# Nanobody substitutions against an unannotated Actinomycetota protein

The starting design is a nanobody that rests all three binding loops (CDR1, CDR2 and CDR3) against helices and loops of its target, an unannotated protein from Actinomycetota. All structures and binding outcomes here are computed, not measured.

Target: MRVVLDTNVFVSAAIQNGASHQIVDHLIRDNSDELVICYEILSELRDVLVSRPRLRKWISLDDAELYVEMIQLRFNFVPNPTDIIPISRDSDDDFILALAQRERADYVVSGDKDLLVLQIPELSIVTPAEFVTILKRNS

Starting nanobody: QVQLQESGGGLVQPGGSLRLSCAASGFSLRLYRMRWYRQAPGEEREFVAFITSLGSFTNYADSVKGRFTISRDNGKNTLYLQMNSLKPEDTAVYFCVARDVLEGDSWGQGTQVTVSS

Here is the predicted structure of the unmutated complex.
Amino acid sequence: MRVVLDTNVFVSAAIQNGASHQIVDHLIRDNSDELVICYEILSELRDVLVSRPRLRKWISLDDAELYVEMIQLRFNFVPNPTDIIPISRDSDDDFILALAQRERADYVVSGDKDLLVLQIPELSIVTPAEFVTILKRNS
Amino acid sequence: QVQLQESGGGLVQPGGSLRLSCAASGFSLRLYRMRWYRQAPGEEREFVAFITSLGSFTNYADSVKGRFTISRDNGKNTLYLQMNSLKPEDTAVYFCVARDVLEGDSWGQGTQVTVSS
């Protein structure tokens, strides 16, 4: 499976041992599924984990830097999406959809209700909990 | 928390140009995906433009595409909307919106744009 993770999924994976953590751990350990990621997402992840003082109670600065470096080194990055025809009229995260469609992803994993309500051919938009269920069914 | 202040609105003739600014305070703008919305009297808020945190991806409503340009200057902590070839249909209050990846949307107060001959 080819999967896009929204930035908040990476943040949750770094600071909590839950569904998002299981997803990122699976993608690190198992080459049968492919993460679709671009530098726009990595930059957002770095800014949240490193630059926000209230994240320190969940993750140290050193561990935040190591987590971002691990993601960067472990995965292959595709180009950031560029200007394209609008694919959402009311969605606030058009670049996630643009990335997923250009890269022919099978899944987008997000908690964003504005994305979760969309019906897009050949693309499944699921919560982290739903994706963990999908991973367990296939293992 | 996040405070956004729009400026640059005003009265302009059809075919004219305006540049809207959105200054952020209390936070770094570079952490946010940014949008412009507008609302005409008696109508619902309408999406205008979107820009990613690094500025690598932009998106526009069909009604403004080719005429409006969203940009950001993270060093000045400011978002911009360049509006060219303005039409009476562009008359609205324009809002900047910051979406936090964890905490949702913060809205500015709005700035009035009026396109009238």

Numbering is sequential along each chain, and residues belong to the nanobody unless marked as the target's. Each round modifies the working design, the best so far.

## Round 1: threonine in place of Ser56

In CDR2, Ser56 hydrogen-bonds to target Glu40 and touches target Asn80. What does threonine do?

Prediction: Predicted binding is essentially unchanged, and serine stays. Threonine loses the target Asn80 contact but keeps the hydrogen bond, which may be enough.

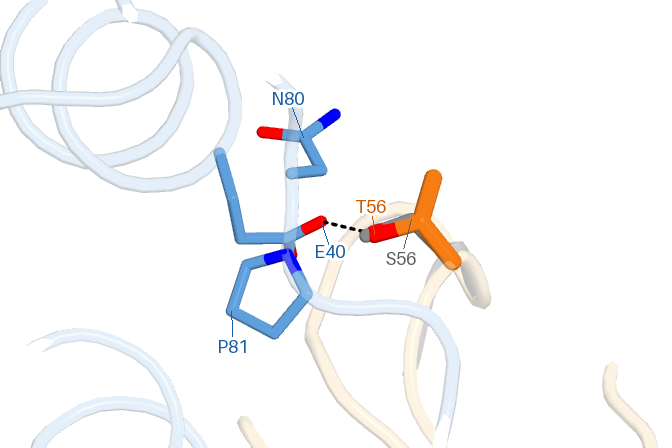
Threonine (orange) in place of Ser56 (gray), with target Glu40, Asn80 and Pro81 in blue. In every panel, a dashed line is a polar contact in that particular model; the discussion ignores those that don't recur across predictions.

## Round 2: threonine in place of Ser56, valine in place of Phe57

Next to Ser56, Phe57 lies against target Pro81, Ile84, Asp94, Phe95 and Ala98. What if valine here accompanies Thr56?

Prediction: The pair is predicted to be harmful, and no reliable complex emerges. Since threonine alone is tolerated, suspicion falls on valine, probably too short for this largely hydrophobic patch.

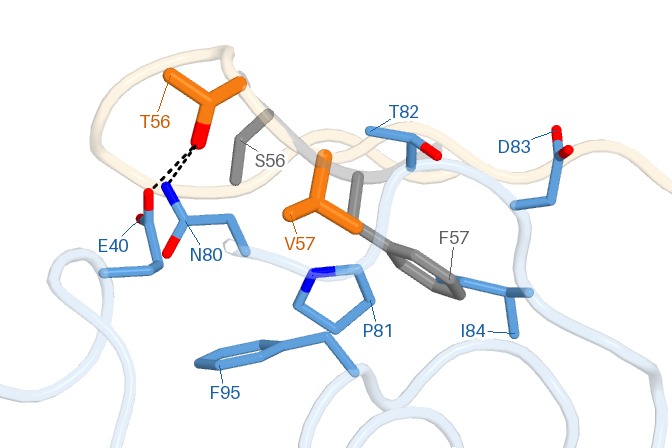
Thr56 and Val57, with target Glu40, Pro81 and Phe95.

## Round 3: phenylalanine in place of Arg33, threonine in place of Phe57

CDR1's Arg33 forms salt bridges with target Asp6, Glu44 and Asp93 and, like Phe57, touches target Phe95. How do phenylalanine and threonine compare?

Prediction: Predicted binding is greatly reduced, and the nanobody's placement becomes uncertain. Lost charge pairing and lost hydrophobic surface could both contribute.

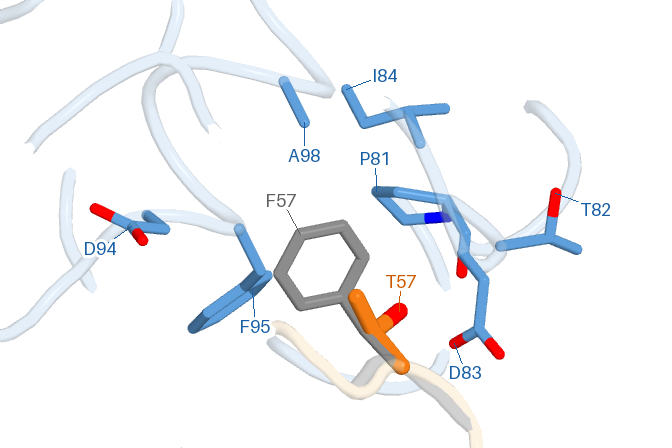
Threonine in place of Phe57, overlaid on the earlier design's pose, with target Pro81, Ile84 and Phe95.

## Round 4: lysine in place of Arg30, tryptophan in place of Asn59

Arg30 in CDR1 pairs with target Asp47, while Asn59 in CDR2 hydrogen-bonds to target Asp94. What follows from lysine and tryptophan?

Prediction: Together they are predicted to be very harmful. No dependable structure shows why, though tryptophan may crowd its site.

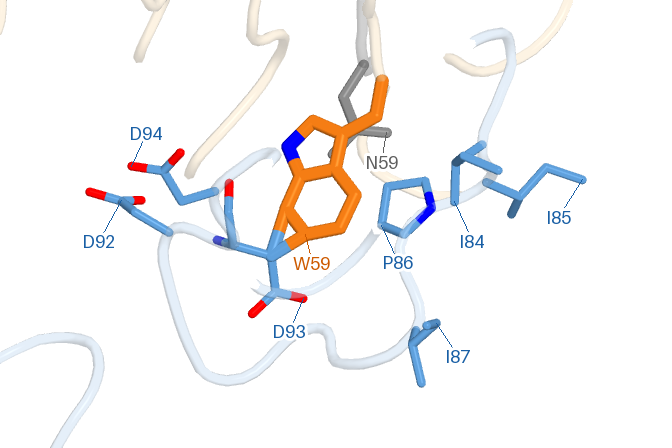
Tryptophan in place of Asn59, with target Ile84 and Asp94.

## Round 5: lysine in place of Arg30, phenylalanine in place of Leu102

Arg30 bridges to target Asp47, and CDR3's Leu102 meets target Asn8 and Val11. How do lysine and phenylalanine fare?

Prediction: Predicted binding is reduced, leaving the contacts unresolved. Lysine's shorter reach or the ring's bulk could be responsible.

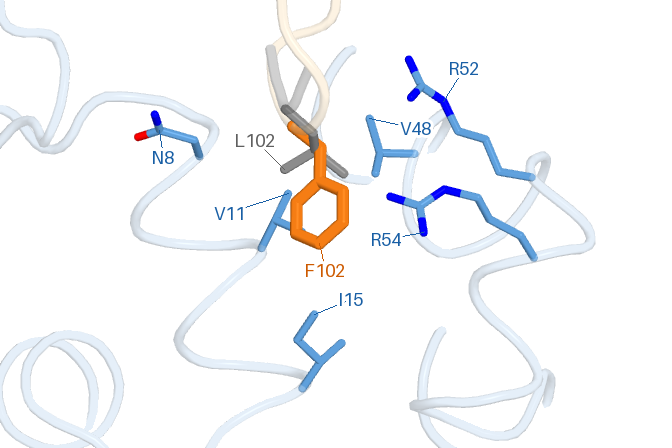
Phenylalanine in place of Leu102, with target Asn8 and Val11.

## Round 6: lysines in place of Arg99 and Asp105

In CDR3, Arg99 pairs with target Asp92, Asp112 and Asp114, while Asp105 sits near target Asp92. What do two lysines change?

Prediction: Predicted binding is improved, and both enter the working design. Lys99 keeps the bridges to target Asp112 and Asp114, and Lys105 pairs with target Asp92. Turning repulsion into attraction is a plausible cause, although neither substitution is tested alone.

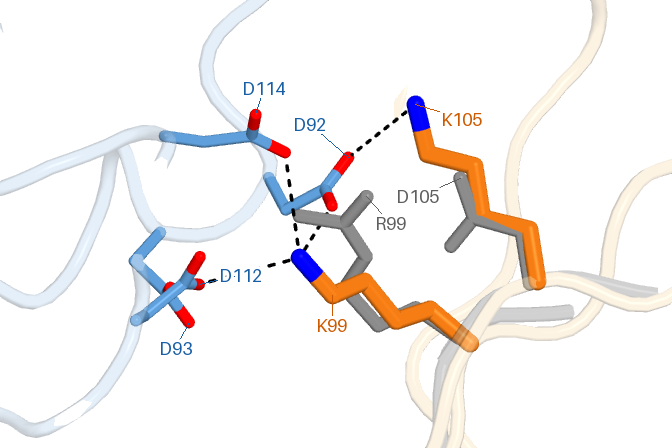
Lys99 and Lys105, with target Asp92, Asp112 and Asp114.

## Round 7: histidine in place of Ser56, phenylalanine in place of Asn59

Ser56 hydrogen-bonds to target Glu40, and Asn59 now only grazes target Asp94. What happens with rings at both positions?

Prediction: They are predicted to be harmful. Phe59 contacts target Pro81 through Ile84 and Phe95, but position 56 and the backbones of Ser53 and Leu54 lose their hydrogen bonds to target Glu40. The added packing apparently cannot compensate.

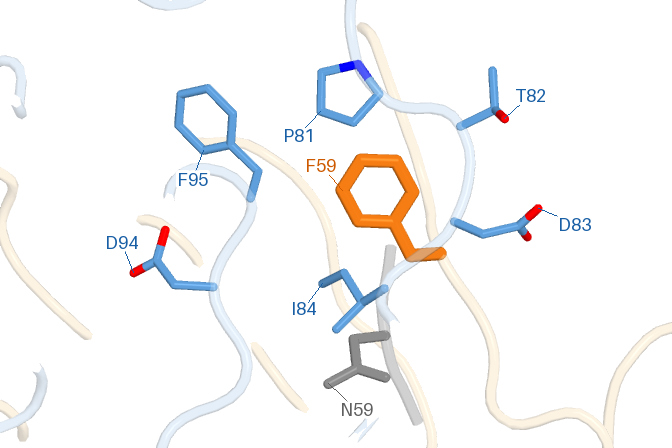
Phenylalanine in place of Asn59, with target Pro81, Ile84 and Phe95.

## Round 8: isoleucine in place of Leu31, leucine in place of Phe57

CDR1's Leu31 touches target Asp47, and Phe57 now covers target Pro81, Thr82, Phe95 and Ala98. How do isoleucine and leucine compare?

Prediction: The pair is predicted to be harmless but is not kept. Ile31 still meets target Asp47 and Leu57 covers much the same patch, suggesting that position 57 need not be aromatic.

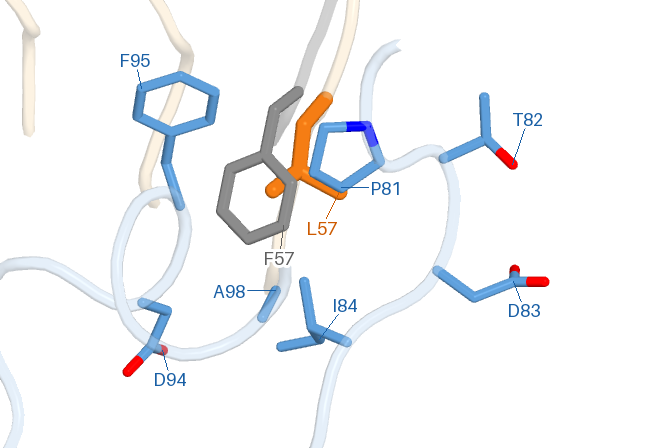
Leucine in place of Phe57, with target Pro81, Ile84 and Phe95.

## Round 9: tryptophan in place of Leu31

Leu31 still rests against target Asp47. What does tryptophan do there?

Prediction: This substitution is predicted to be helpful and is carried forward. Trp31 lies against target Arg52, whose flat, charged group probably suits a broad aromatic ring.

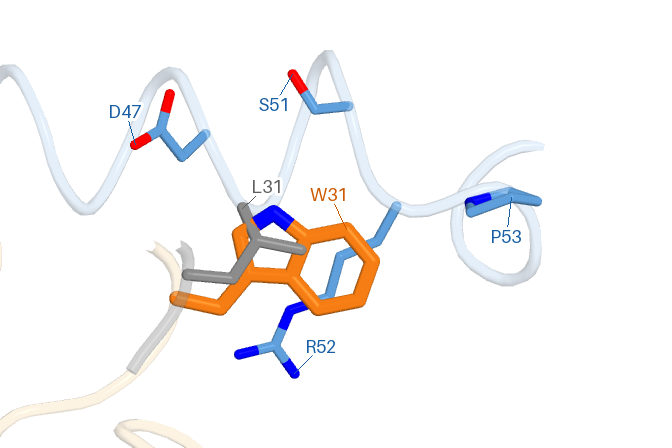
Tryptophan in place of Leu31, with target Asp47 and Arg52.

## Round 10: lysine in place of Phe50, tyrosine in place of Phe57

CDR2's Phe50 contacts target Asp93, Asp94 and Phe95, while Phe57 covers the patch around target Pro81. How do lysine and tyrosine fare?

Prediction: Predicted binding is reduced, despite a salt bridge from Lys50 to target Asp93. Position 50 loses target Asp94 and Phe95, and Tyr57 loses target Thr82, so lost packing may outweigh the charge pair.

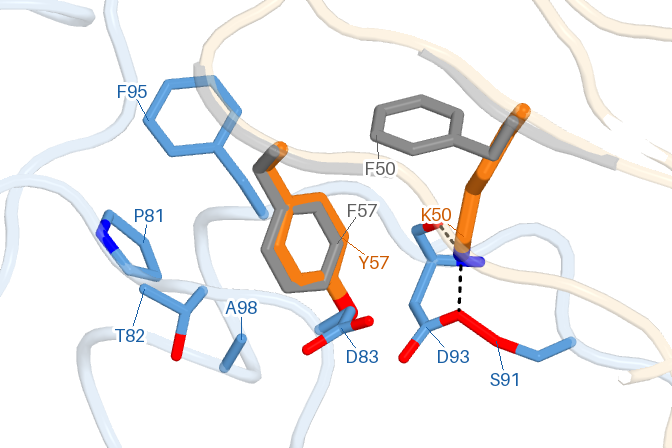
Lys50 and Tyr57, with target Pro81, Asp93 and Phe95.

## Round 11: methionine in place of Phe57, serine in place of Asn59

Phe57 occupies that same patch, and Asn59 now just brushes target Arg89. What comes of methionine and serine?

Prediction: Both join the working design, as predicted binding is improved. Met57 retains target Pro81 and Phe95, while Ser59 hydrogen-bonds to target Asp83 and the backbone of target Ile84. A flexible chain and a small hydroxyl may together fit this loop better.

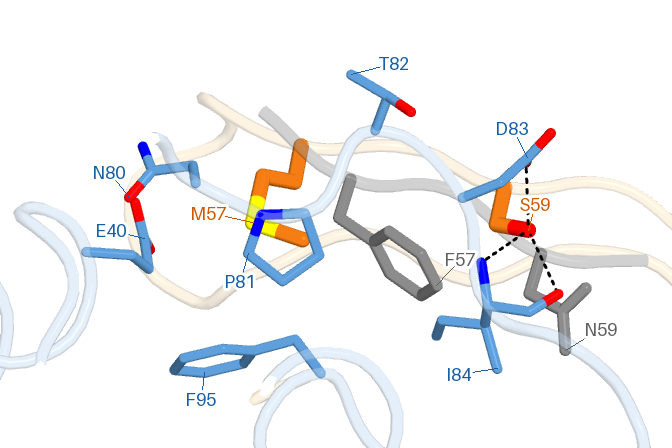
Met57 and Ser59, with target Pro81, Asp83, Ile84 and Phe95.

## Round 12: arginine in place of Ser53, phenylalanine in place of Leu54

In CDR2, Ser53 now hardly reaches target Glu40 and Glu44, and Leu54 leans on target Ser43. What do arginine and phenylalanine do?

Prediction: The combination is predicted to be harmful. Arg53 bridges to target Glu40 and Asp47, but Phe54 merely skims target Asp47, and Arg30 and Thr52 lose hydrogen bonds. Giving up leucine's packing may be part of the cost.

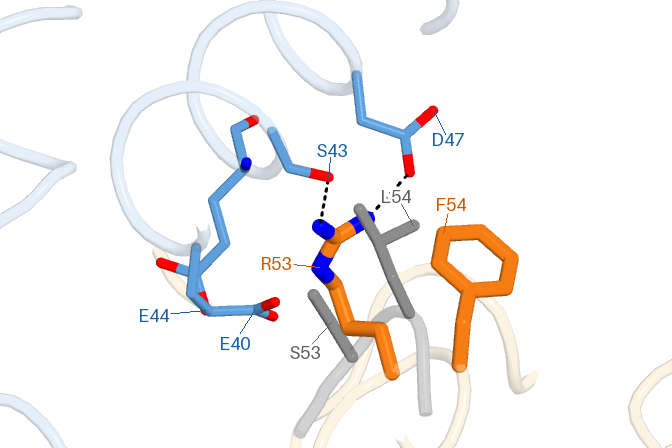
Arg53 and Phe54, with target Glu40, Ser43 and Asp47.

## Round 13: aspartates in place of Thr52 and Ser53

CDR2's Thr52 hydrogen-bonds to target Glu40 and touches target Phe95, with Ser53 near target Glu40 and Glu44. How do two aspartates fare?

Prediction: Predicted binding is sharply reduced, with no trustworthy arrangement of the partners. Repulsion from the target's glutamates is the likely reason.

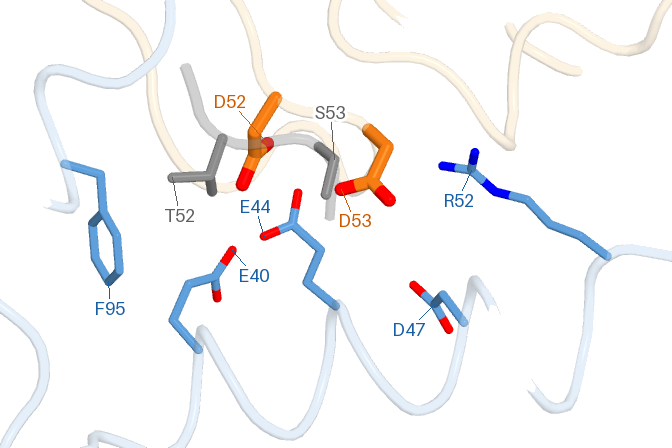
Asp52 and Asp53, with target Glu40, Glu44 and Asp47.

## Round 14: histidine in place of Arg33, glutamate in place of Asp100

Arg33 now pairs with target Asp6, Glu44 and Asp94, and CDR3's Asp100 with target Arg52. What follows from histidine and glutamate?

Prediction: These substitutions are predicted to be very harmful, and the binding geometry is unclear. Shorter, mostly neutral histidine probably cannot replace arginine's bridges, though glutamate may also contribute.

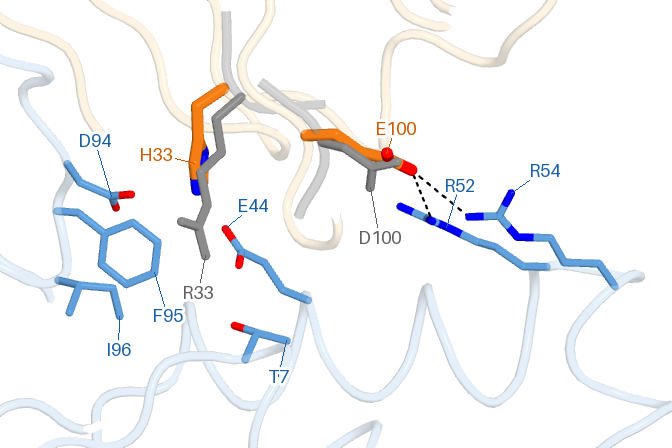
His33 and Glu100, with target Glu44, Arg52 and Asp94.

## Round 15: arginine in place of Ser53, glycine in place of Asp100

Ser53 lightly contacts target Glu40 and Glu44, and Asp100 pairs with target Arg52. What do arginine and glycine change?

Prediction: Predicted binding is improved, and both are kept. Arg53 bridges to target Glu40 and Asp47 and hydrogen-bonds to target Ser43. Gly100 makes no lasting contact, while Glu103 takes up target Arg52. Arg53 makes the same contacts in round 12, so the accompanying substitution probably explains the difference.

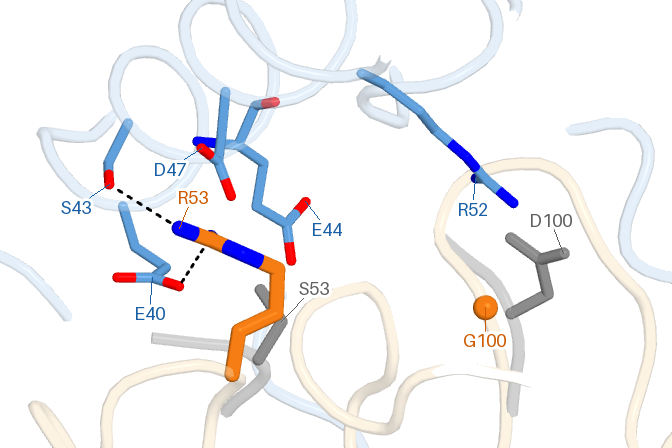
Arg53 and Gly100, with target Glu40, Asp47 and Arg52.

## What this target wants from a binder

Round 15 gives the best design, with predicted binding greatly improved over the start. It carries Trp31, Arg53, Met57, Ser59, Lys99, Gly100 and Lys105.

Final nanobody: QVQLQESGGGLVQPGGSLRLSCAASGFSLRWYRMRWYRQAPGEEREFVAFITRLGSMTSYADSVKGRFTISRDNGKNTLYLQMNSLKPEDTAVYFCVAKGVLEGKSWGQGTQVTVSS

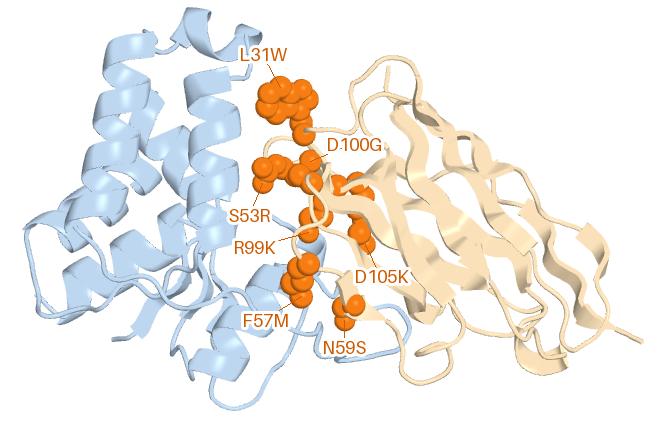
The final complex, with the target pale blue, the nanobody pale orange and side chains that differ from the start as orange spheres.

The predictions favor positive side chains facing this acidic surface. Arg30, Arg33 and Arg53 engage the target helix bearing Glu40, Glu44 and Asp47, while Arg35, Lys99 and Lys105 meet the cluster of target Asp92, Asp94, Asp112 and Asp114.

They also favor tryptophan at 31 beside target Arg52, the only gain traced to a single substitution. Hydrophobic Phe50, Met57 and Leu102 supply packing, and small hydroxyl side chains at 56 and 59 supply hydrogen bonds.

The predictions argue against acids at 52 and 53, replacing Arg33, short branched residues at 57, lysine at 30 or 50, and bulky rings at 54, 59 or 102. These cautions come from paired substitutions, so each residue's share remains an inference.